# A minibinder interface on chorismate mutase

The target is a chorismate mutase from Acidobacteriota, possibly a single domain of the enzyme that converts chorismate to prephenate. The site is mostly helical and rich in charged side chains, with a short loop that presents a tyrosine.

Target sequence: MSLADWRRRIDEIDRKLVELLNERSKCALEIGKLKQQANLPLYQPDREREVLENAEHNNGGPLTDAAIRRLFERIIDEARSAERIAMHKDSDGKADAKGGSSDS

Starting binder, 88 residues: MTEEEIREELREIAKGDEEEQKREARKLLEKQYPVYRRMAEEGETVSKMMYYFLKQTGGVVSEDVMLIVEEVFRNFAWEIKDEVEAER

Backbone model:
Amino acid sequence: MSLADWRRRIDEIDRKLVELLNERSKCALEIGKLKQQANLPLYQPDREREVLENAEHNNGGPLTDAAIRRLFERIIDEARSAERIAMHKDSDGKADAKGGSSDS
Amino acid sequence: MTEEEIREELREIAKGDEEEQKREARKLLEKQYPVYRRMAEEGETVSKMMYYFLKQTGGVVSEDVMLIVEEVFRNFAWEIKDEVEAER
Repeated sequence: MSLADWRRRIDEIDRKLVELLNERSKCALEIGKLKQQANLPLYQPDREREVLENAEHNNGGPLTDAAIRRLFERIIDEARSAERIAMHKDSDGKADAKGGSSDS
Repeated sequence: MTEEEIREELREIAKGDEEEQKREARKLLEKQYPVYRRMAEEGETVSKMMYYFLKQTGGVVSEDVMLIVEEVFRNFAWEIKDEVEAER
């Protein structure tokens, strides 16, 4: 395979990675809504630890366990940031939805 | 720094515009650098570092201001995590 062939393969993989990351974030947003309804905290370090441990357990390489942990910590952090922003918008949006939109 | 000192600084930070809030929040966090650096050296996640910070600061300023301060904190904490990793 040529250098160009390998680069095309990576580009295809990167597209799939972006899709999976956003699907994961959609799930996290739905979980965030449930946490809000149940008055659970957004930041749950015990669950985060469990997710990181599972990712390391599933790691077959060539990335090290430490590399996988760093990547997943960042993935979790970005998803939680999106969740935090959605919570803020829902606070404002609840007022707006009650006053302005019947279709939510 | 004590929790009350942190809270008083946040109240002062909230008085500025967004750019002032970012700069002053960063200065506040820099004063606490040794605490967060130690947490990072011990392997704590940015989420755990944020949890520790939020326990000290919850409810003191508006959610709009807290979103700004949290963003500054995330950048600060990740910089520390990167420093620790590069030193290994």

The structures and binding effects here all come from a prediction model, so they are plausible estimates rather than measurements. Each variant is made from the best design so far, called the reference, and compared with it. Mutations are always in the binder.

## Helices 3 and 4 of the binder

In a word, aspartate in place of Glu63 is predicted to be better. This helix 4 residue keeps its salt bridge to target Arg84, and now also rests against target His88 and hydrogen-bonds to it. The shorter side chain seems to put the carboxylate within reach of both partners. This variant becomes the reference.

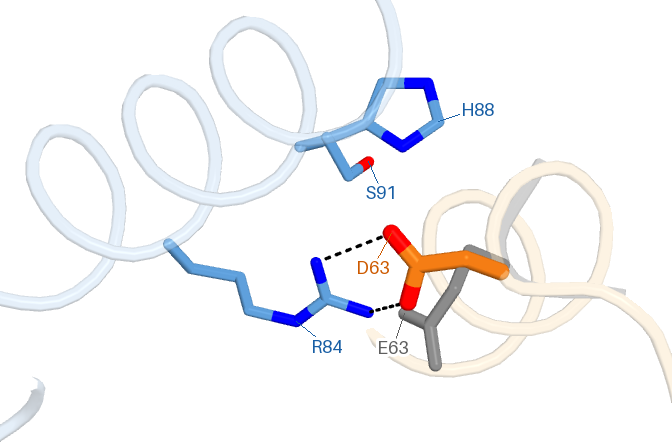
Aspartate (orange) in place of Glu63 (gray), with target Arg84, His88 and Ser91 in blue. Only one of the repeated predictions is pictured each time, with dashes for its possible hydrogen bonds; only those that persist from model to model count as bonds in the text.

Per the model, phenylalanine in place of Lys48 with isoleucine in place of Lys81 probably lowers affinity. Lys48, on helix 3, lies against target Pro45, which the ring only grazes. On helix 4, isoleucine gives up the salt bridge to target Glu73 and finds no lasting partner. The backbone hydrogen bond from binder Val46 to that glutamate also goes. Either mutation could be responsible, and neither is kept.

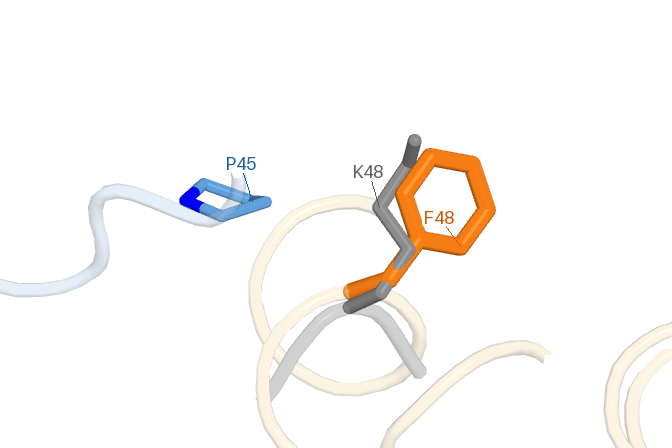
Phenylalanine in place of Lys48, with target Pro45.

With valine in place of Tyr51, predicted binding is enhanced. The tyrosine on helix 3 hardly meets target Tyr43, whereas valine settles against it. A compact hydrophobic side chain may simply fit better beside the target's loop. Val51 joins the reference.

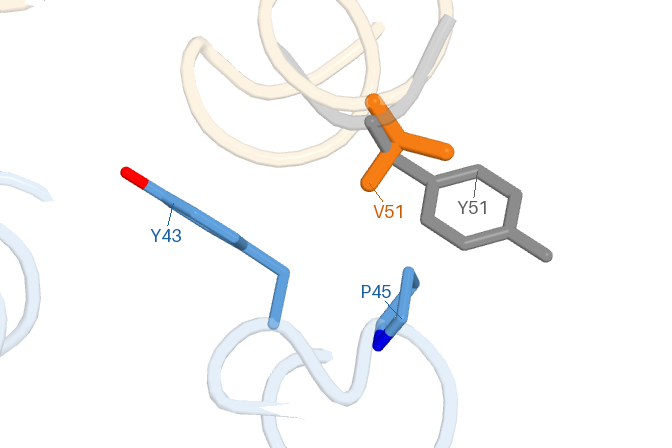
Valine in place of Tyr51, with target Tyr43 and Pro45.

The short verdict on phenylalanine in place of Leu54 with tyrosine in place of Arg74 is a far worse prediction. In the reference, Leu54 leans on target Tyr43, while binder Arg74 forms salt bridges to target Asp77 and Glu78 and a hydrogen bond to target Ser81. The model cannot place the variant reliably, so its contacts are unknown. Loss of the positive charge is a plausible cause, though the pair does not isolate it.

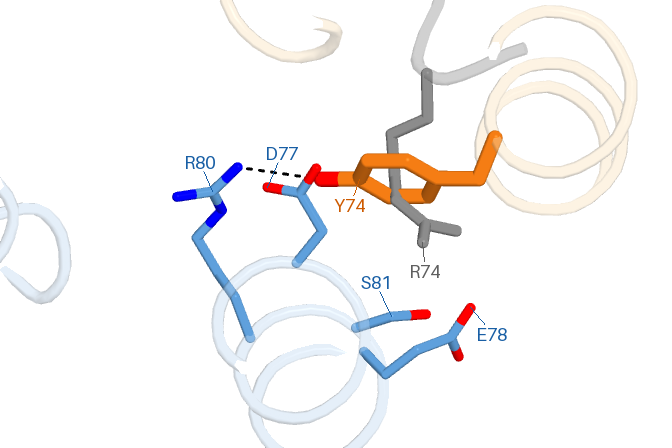
Tyrosine in place of binder Arg74, with target Asp77, Glu78, Arg80 and Ser81.

According to the model, methionine in place of binder Arg74 probably lowers affinity sharply. Methionine touches target Asp77, but both salt bridges and the bond to target Ser81 disappear, as does the hydrogen bond from binder Thr45 to target Glu48. A long side chain without charge or hydrogen-bond donors appears poorly suited to this acidic patch. The arginine stays.

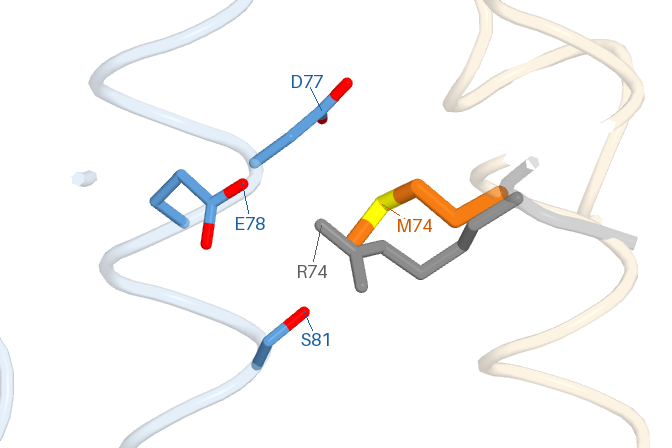
Methionine in place of binder Arg74, with target Asp77, Glu78 and Ser81.

## Around target Pro45 and Asp77

With leucine in place of Ser47 and glutamate in place of Lys48, modelled binding improves. Leucine trades serine's hydrogen bond to target Glu48 for broad contact with target Tyr43, Gln44, Pro45, Glu48 and Arg80. The binder's new Glu48 forms a salt bridge with target Arg49, where the lysine lies against target Pro45. Elsewhere, binder Glu70 gains a hydrogen bond to target Tyr43, and binder Val51 loses its contact with that ring. Both added burial and charge pairing may contribute, and the two mutations enter the reference together.

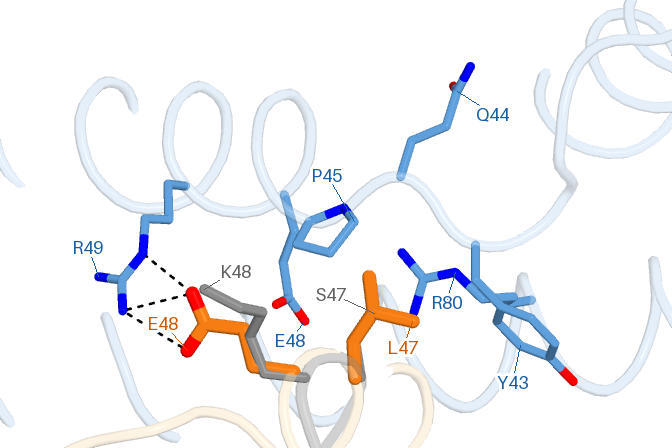
Leucine in place of Ser47 and glutamate in place of Lys48, with target Tyr43, Gln44, Pro45, Glu48, Arg49 and Arg80.

Summed up in a word, the prediction for phenylalanine in place of both Leu54 and Trp78 is worse. Position 54 meets target Tyr43 with either side chain. Phe78 still lies against target Glu73, Arg74 and Asp77, but lacks the indole NH that hydrogen-bonds to Asp77. That bond may explain the drop, although the ring at 54 could share the blame. The reference is unchanged.

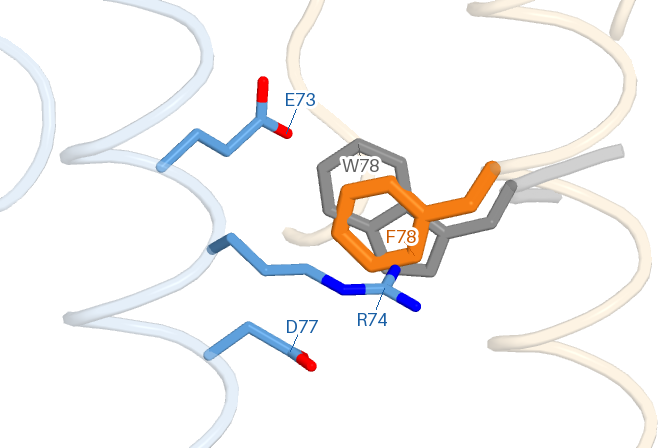
Phenylalanine in place of Trp78, with target Glu73, Arg74 and Asp77.

The model suggests that valine in place of Leu47 with methionine in place of Asp82 greatly reduces affinity. Valine retains target Pro45, Glu48 and Arg80 but no longer reaches target Tyr43 and Gln44. Binder position 82 has no persistent target contact before or after. The shorter reach at 47 is the visible difference, but an indirect effect from 82 remains possible. Both are dropped.

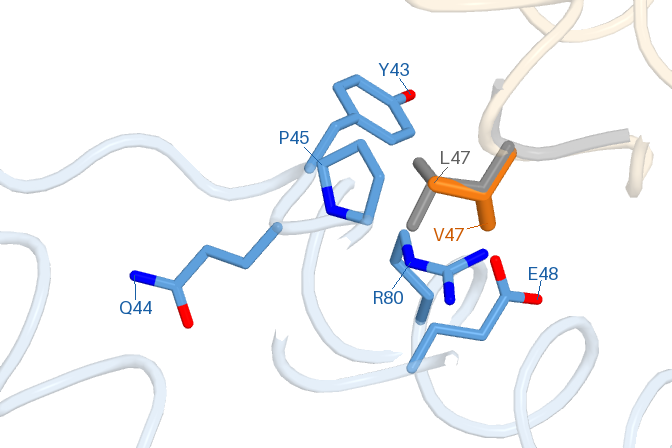
Valine in place of Leu47, with target Tyr43, Gln44, Pro45, Glu48 and Arg80.

## The middle of helix 4 and neighbouring helix 3

With alanine in place of Leu67, predicted binding is diminished. Leucine lies against both target Arg84 and His88, while alanine reaches only the histidine. Binder Asp63 also stops resting on that histidine. The leucine, which stays, probably fills space that supports the polar contacts around it.

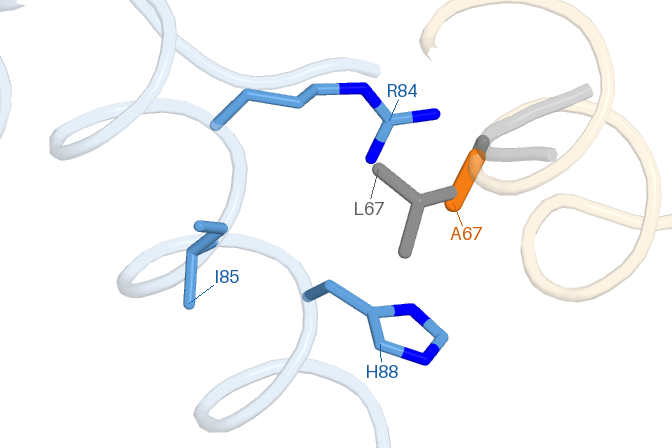
Alanine in place of Leu67, with target Arg84, Ile85 and His88.

Put briefly, isoleucine in place of Val46 with glutamate in place of Leu67 is computed to be far worse. Position 46 keeps its backbone hydrogen bond to target Glu73, but Glu67 only skims target Arg84, Ile85 and His88. Binder Asp63 and Asp64 lose their packing with His88, and binder Met50 with target Tyr43. A new backbone bond from binder Gly43 to target Arg49 does not compensate. Replacing a hydrophobic contact with a charge may be the problem, though the mutations are not separated.

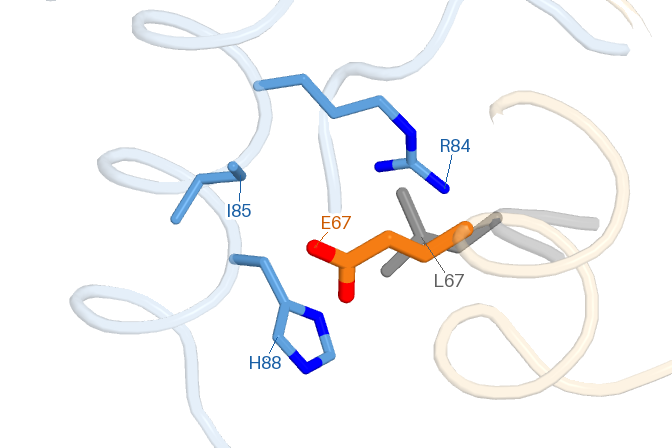
Glutamate in place of Leu67, with target Arg84, Ile85 and His88.

Per the model, glutamine in place of binder Arg74 probably weakens binding. Glutamine touches target Asp77 and hydrogen-bonds to it, but forms no salt bridges and misses target Ser81. The penalty is milder than methionine's, albeit against a different reference. This suggests that a neutral donor replaces only part of what arginine provides.

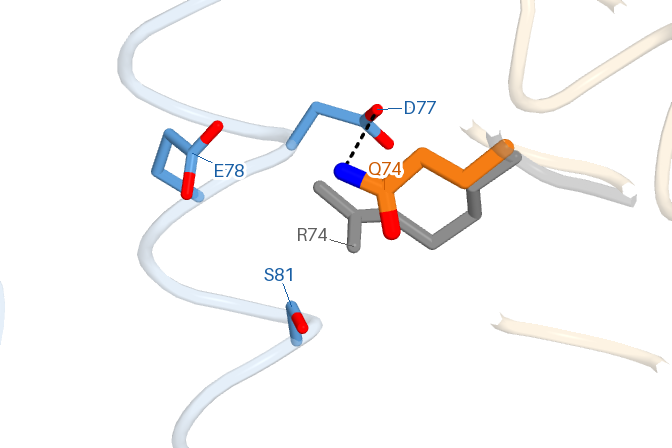
Glutamine in place of binder Arg74, with target Asp77, Glu78 and Ser81.

With phenylalanine in place of Val51, expected affinity falls. In the current reference, valine sits against target Pro45, whereas the larger ring only brushes Pro45 and Tyr43 of the target. Like the original tyrosine, it seems unable to turn its extra surface into close contact. Valine is retained.

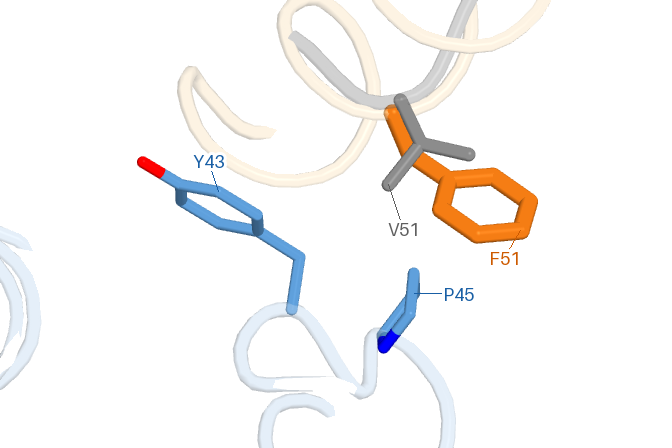
Phenylalanine in place of Val51, with target Tyr43 and Pro45.

For methionine in place of Leu67 with glutamate in place of Lys81, the predicted verdict is far worse. The reference uses these positions to cover target Arg84 and His88 and to pair with target Glu73. The variant yields no trustworthy binding geometry for comparison. Repulsion between binder Glu81 and target Glu73 is a reasonable suspicion, but methionine's share is unknown.

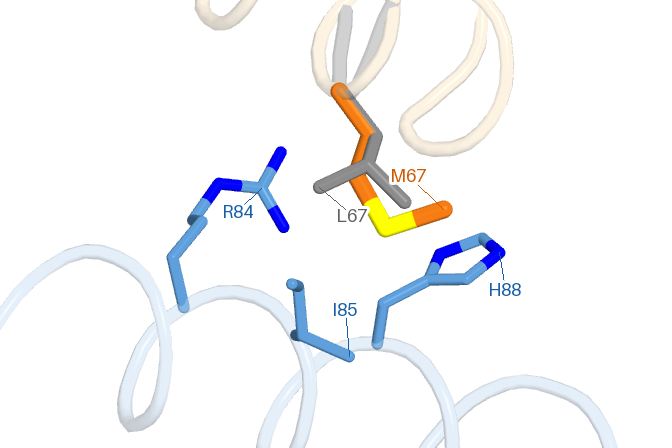
Methionine in place of Leu67, overlaid on the reference pose, with target Arg84, Ile85 and His88.

## Beside target His88 and Glu73

The model indicates that glutamate in place of Leu67 with tryptophan in place of Glu70 probably costs a great deal of affinity. Glu67 again makes only glancing contact with target Arg84 and His88. Trp70 still lies against target Tyr43 and Arg84, but without glutamate's hydrogen bond to the first or salt bridge to the second. Binder Asp63 also loses its salt bridge, and both it and binder Asp64 lose hydrogen bonds to target His88. The pair appears to unravel the local polar network and is discarded.

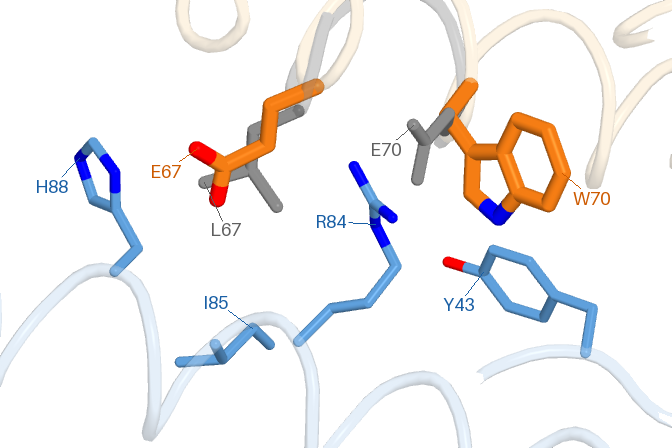
Tryptophan in place of Glu70 and glutamate in place of Leu67, with target Tyr43, Arg84, Ile85 and His88.

With tyrosine in place of Asp63, modelled binding is greatly diminished. Tyrosine contacts target Arg84 and His88 and hydrogen-bonds to the arginine, but the salt bridge and the bond to the histidine are gone. Binder Met50 also comes away from target Tyr43. Since glutamate also trails aspartate, this position seems to favor both negative charge and short reach.

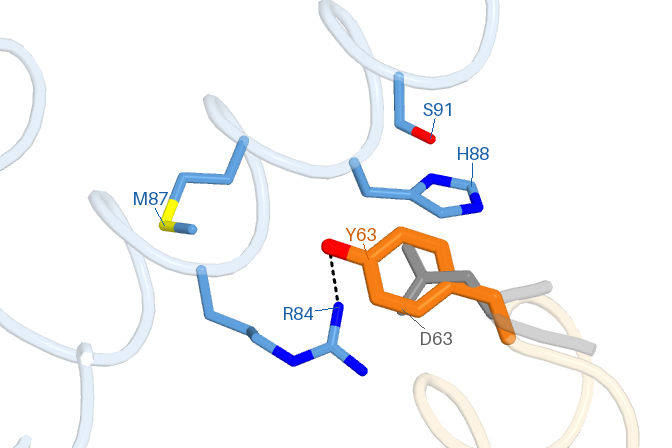
Tyrosine in place of Asp63, with target Arg84, Met87, His88 and Ser91.

In short, tyrosine in place of Val46 is predicted to be far worse. The backbone bond to target Glu73 survives and the ring adds contact with that residue, but binder Leu47 loses its hold on target Pro45. Extra bulk at the start of helix 3 may shift the neighbouring leucine, so an added contact need not be a gain.

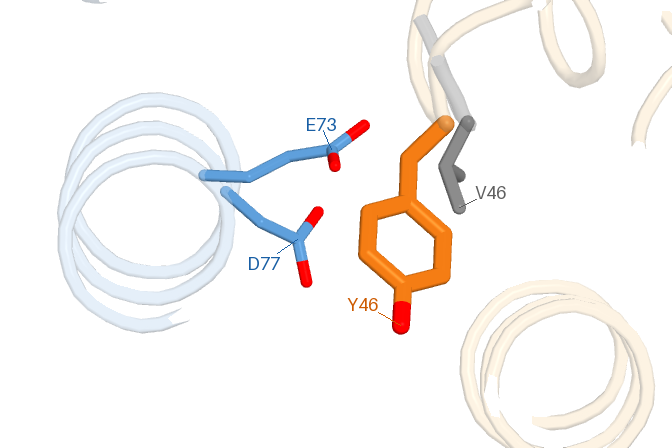
Tyrosine in place of Val46, with target Glu73 and Asp77.

Per the model, lysine in place of Asp64 probably leaves affinity about the same. Aspartate rests on target His88 and hydrogen-bonds to it, but also sits near the like charge of target Asp92. Lysine removes that repulsion while scarcely reaching the histidine, so the effects may cancel. The reference keeps Asp64.

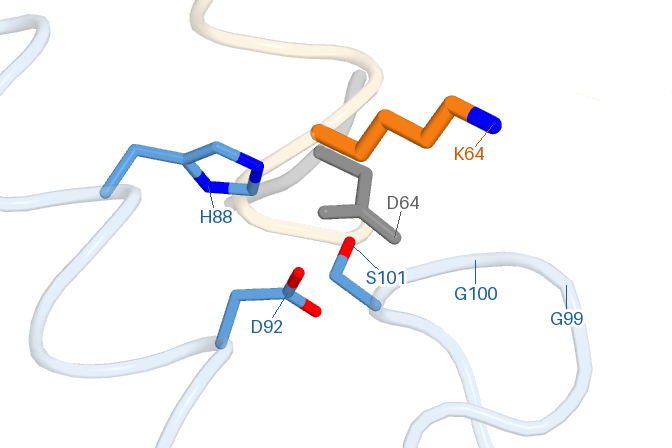
Lysine in place of Asp64, with target residues including His88 and Asp92.

With asparagine in place of Val46, computed binding is reduced. Both residues make the same backbone hydrogen bond to target Glu73, so the contacts do not explain the result. Valine stays.

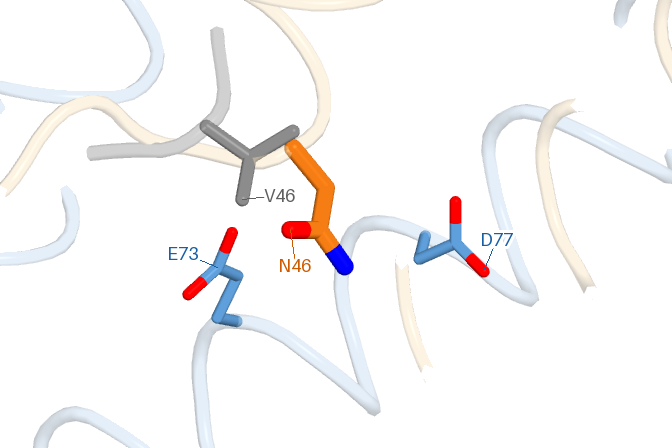
Asparagine in place of Val46, with target Glu73 and Asp77.

The one-word prediction for asparagine in place of Gln32 with threonine in place of Asp64 is better. Position 32, on helix 2, has no stable target contact in either form. Threonine gives up the hydrogen bond to target His88 and only grazes it, while removing the negative charge near target Asp92. Binder Met50 loses contact with target Tyr43. Charge relief may help, but lysine offers that too without a gain, so the contacts leave the improvement unexplained. Both mutations are carried forward, with neither credited alone.

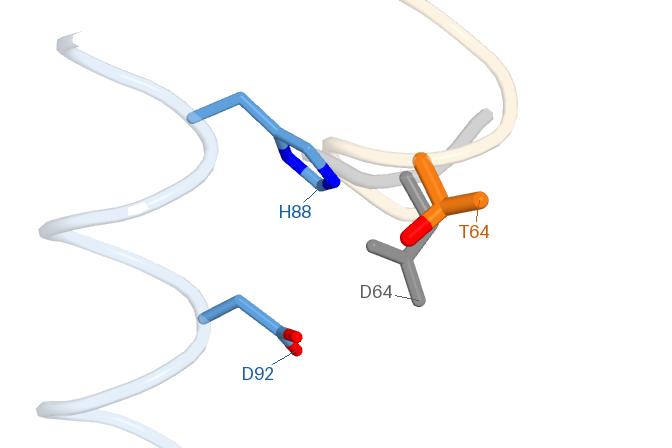
Threonine in place of Asp64, with target His88 and Asp92.

## The whole interface

The best design overall is this last variant, which is predicted to bind far better than the start. It differs from the starting binder in carrying Asn32, Leu47, Glu48, Val51, Asp63 and Thr64.

Final binder: MTEEEIREELREIAKGDEEEQKREARKLLEKNYPVYRRMAEEGETVLEMMVYFLKQTGGVVSDTVMLIVEEVFRNFAWEIKDEVEAER

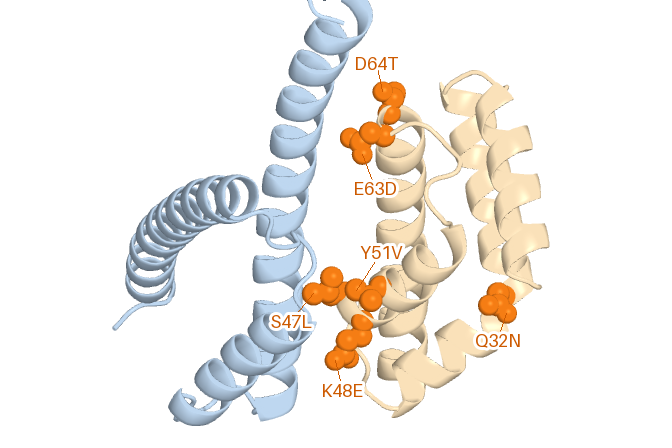
The final complex, with the target pale blue, the binder pale orange and the side chains that differ from the start as orange spheres.

Along binder helix 4, the predictions favor charges that complement the target's. Asp63 and Glu70 share target Arg84, and hydrogen-bond to target His88 and Tyr43 respectively. Binder Arg74 serves target Asp77, Glu78 and Ser81, and binder Lys81 pairs with target Glu73. Among these charges, leucine at 67 covers target Arg84 and His88, while tryptophan at 78 combines a broad surface with a donor for target Asp77. Single mutations support the choices at 63, 67 and 74, whereas the evidence for 70, 78 and 81 comes only from pairs.

On helix 3, the predictions favor modest aliphatic side chains: valine at 46, whose backbone bonds to target Glu73, leucine at 47 to span target Tyr43, Pro45, Glu48 and Arg80, valine at 51 against target Pro45, and leucine at 54 against target Tyr43. Glutamate at 48 supplies a partner for target Arg49. The preferences at 47, 48 and 54 also rest on paired mutations.

The changes to avoid, by these predictions, are aromatic rings at binder positions 46, 51 and 63, asparagine at 46, a neutral residue at 74, and a very small or probably an acidic one at 67. A replacement that still touches the target but gives up a salt bridge tends to fare worse at this site.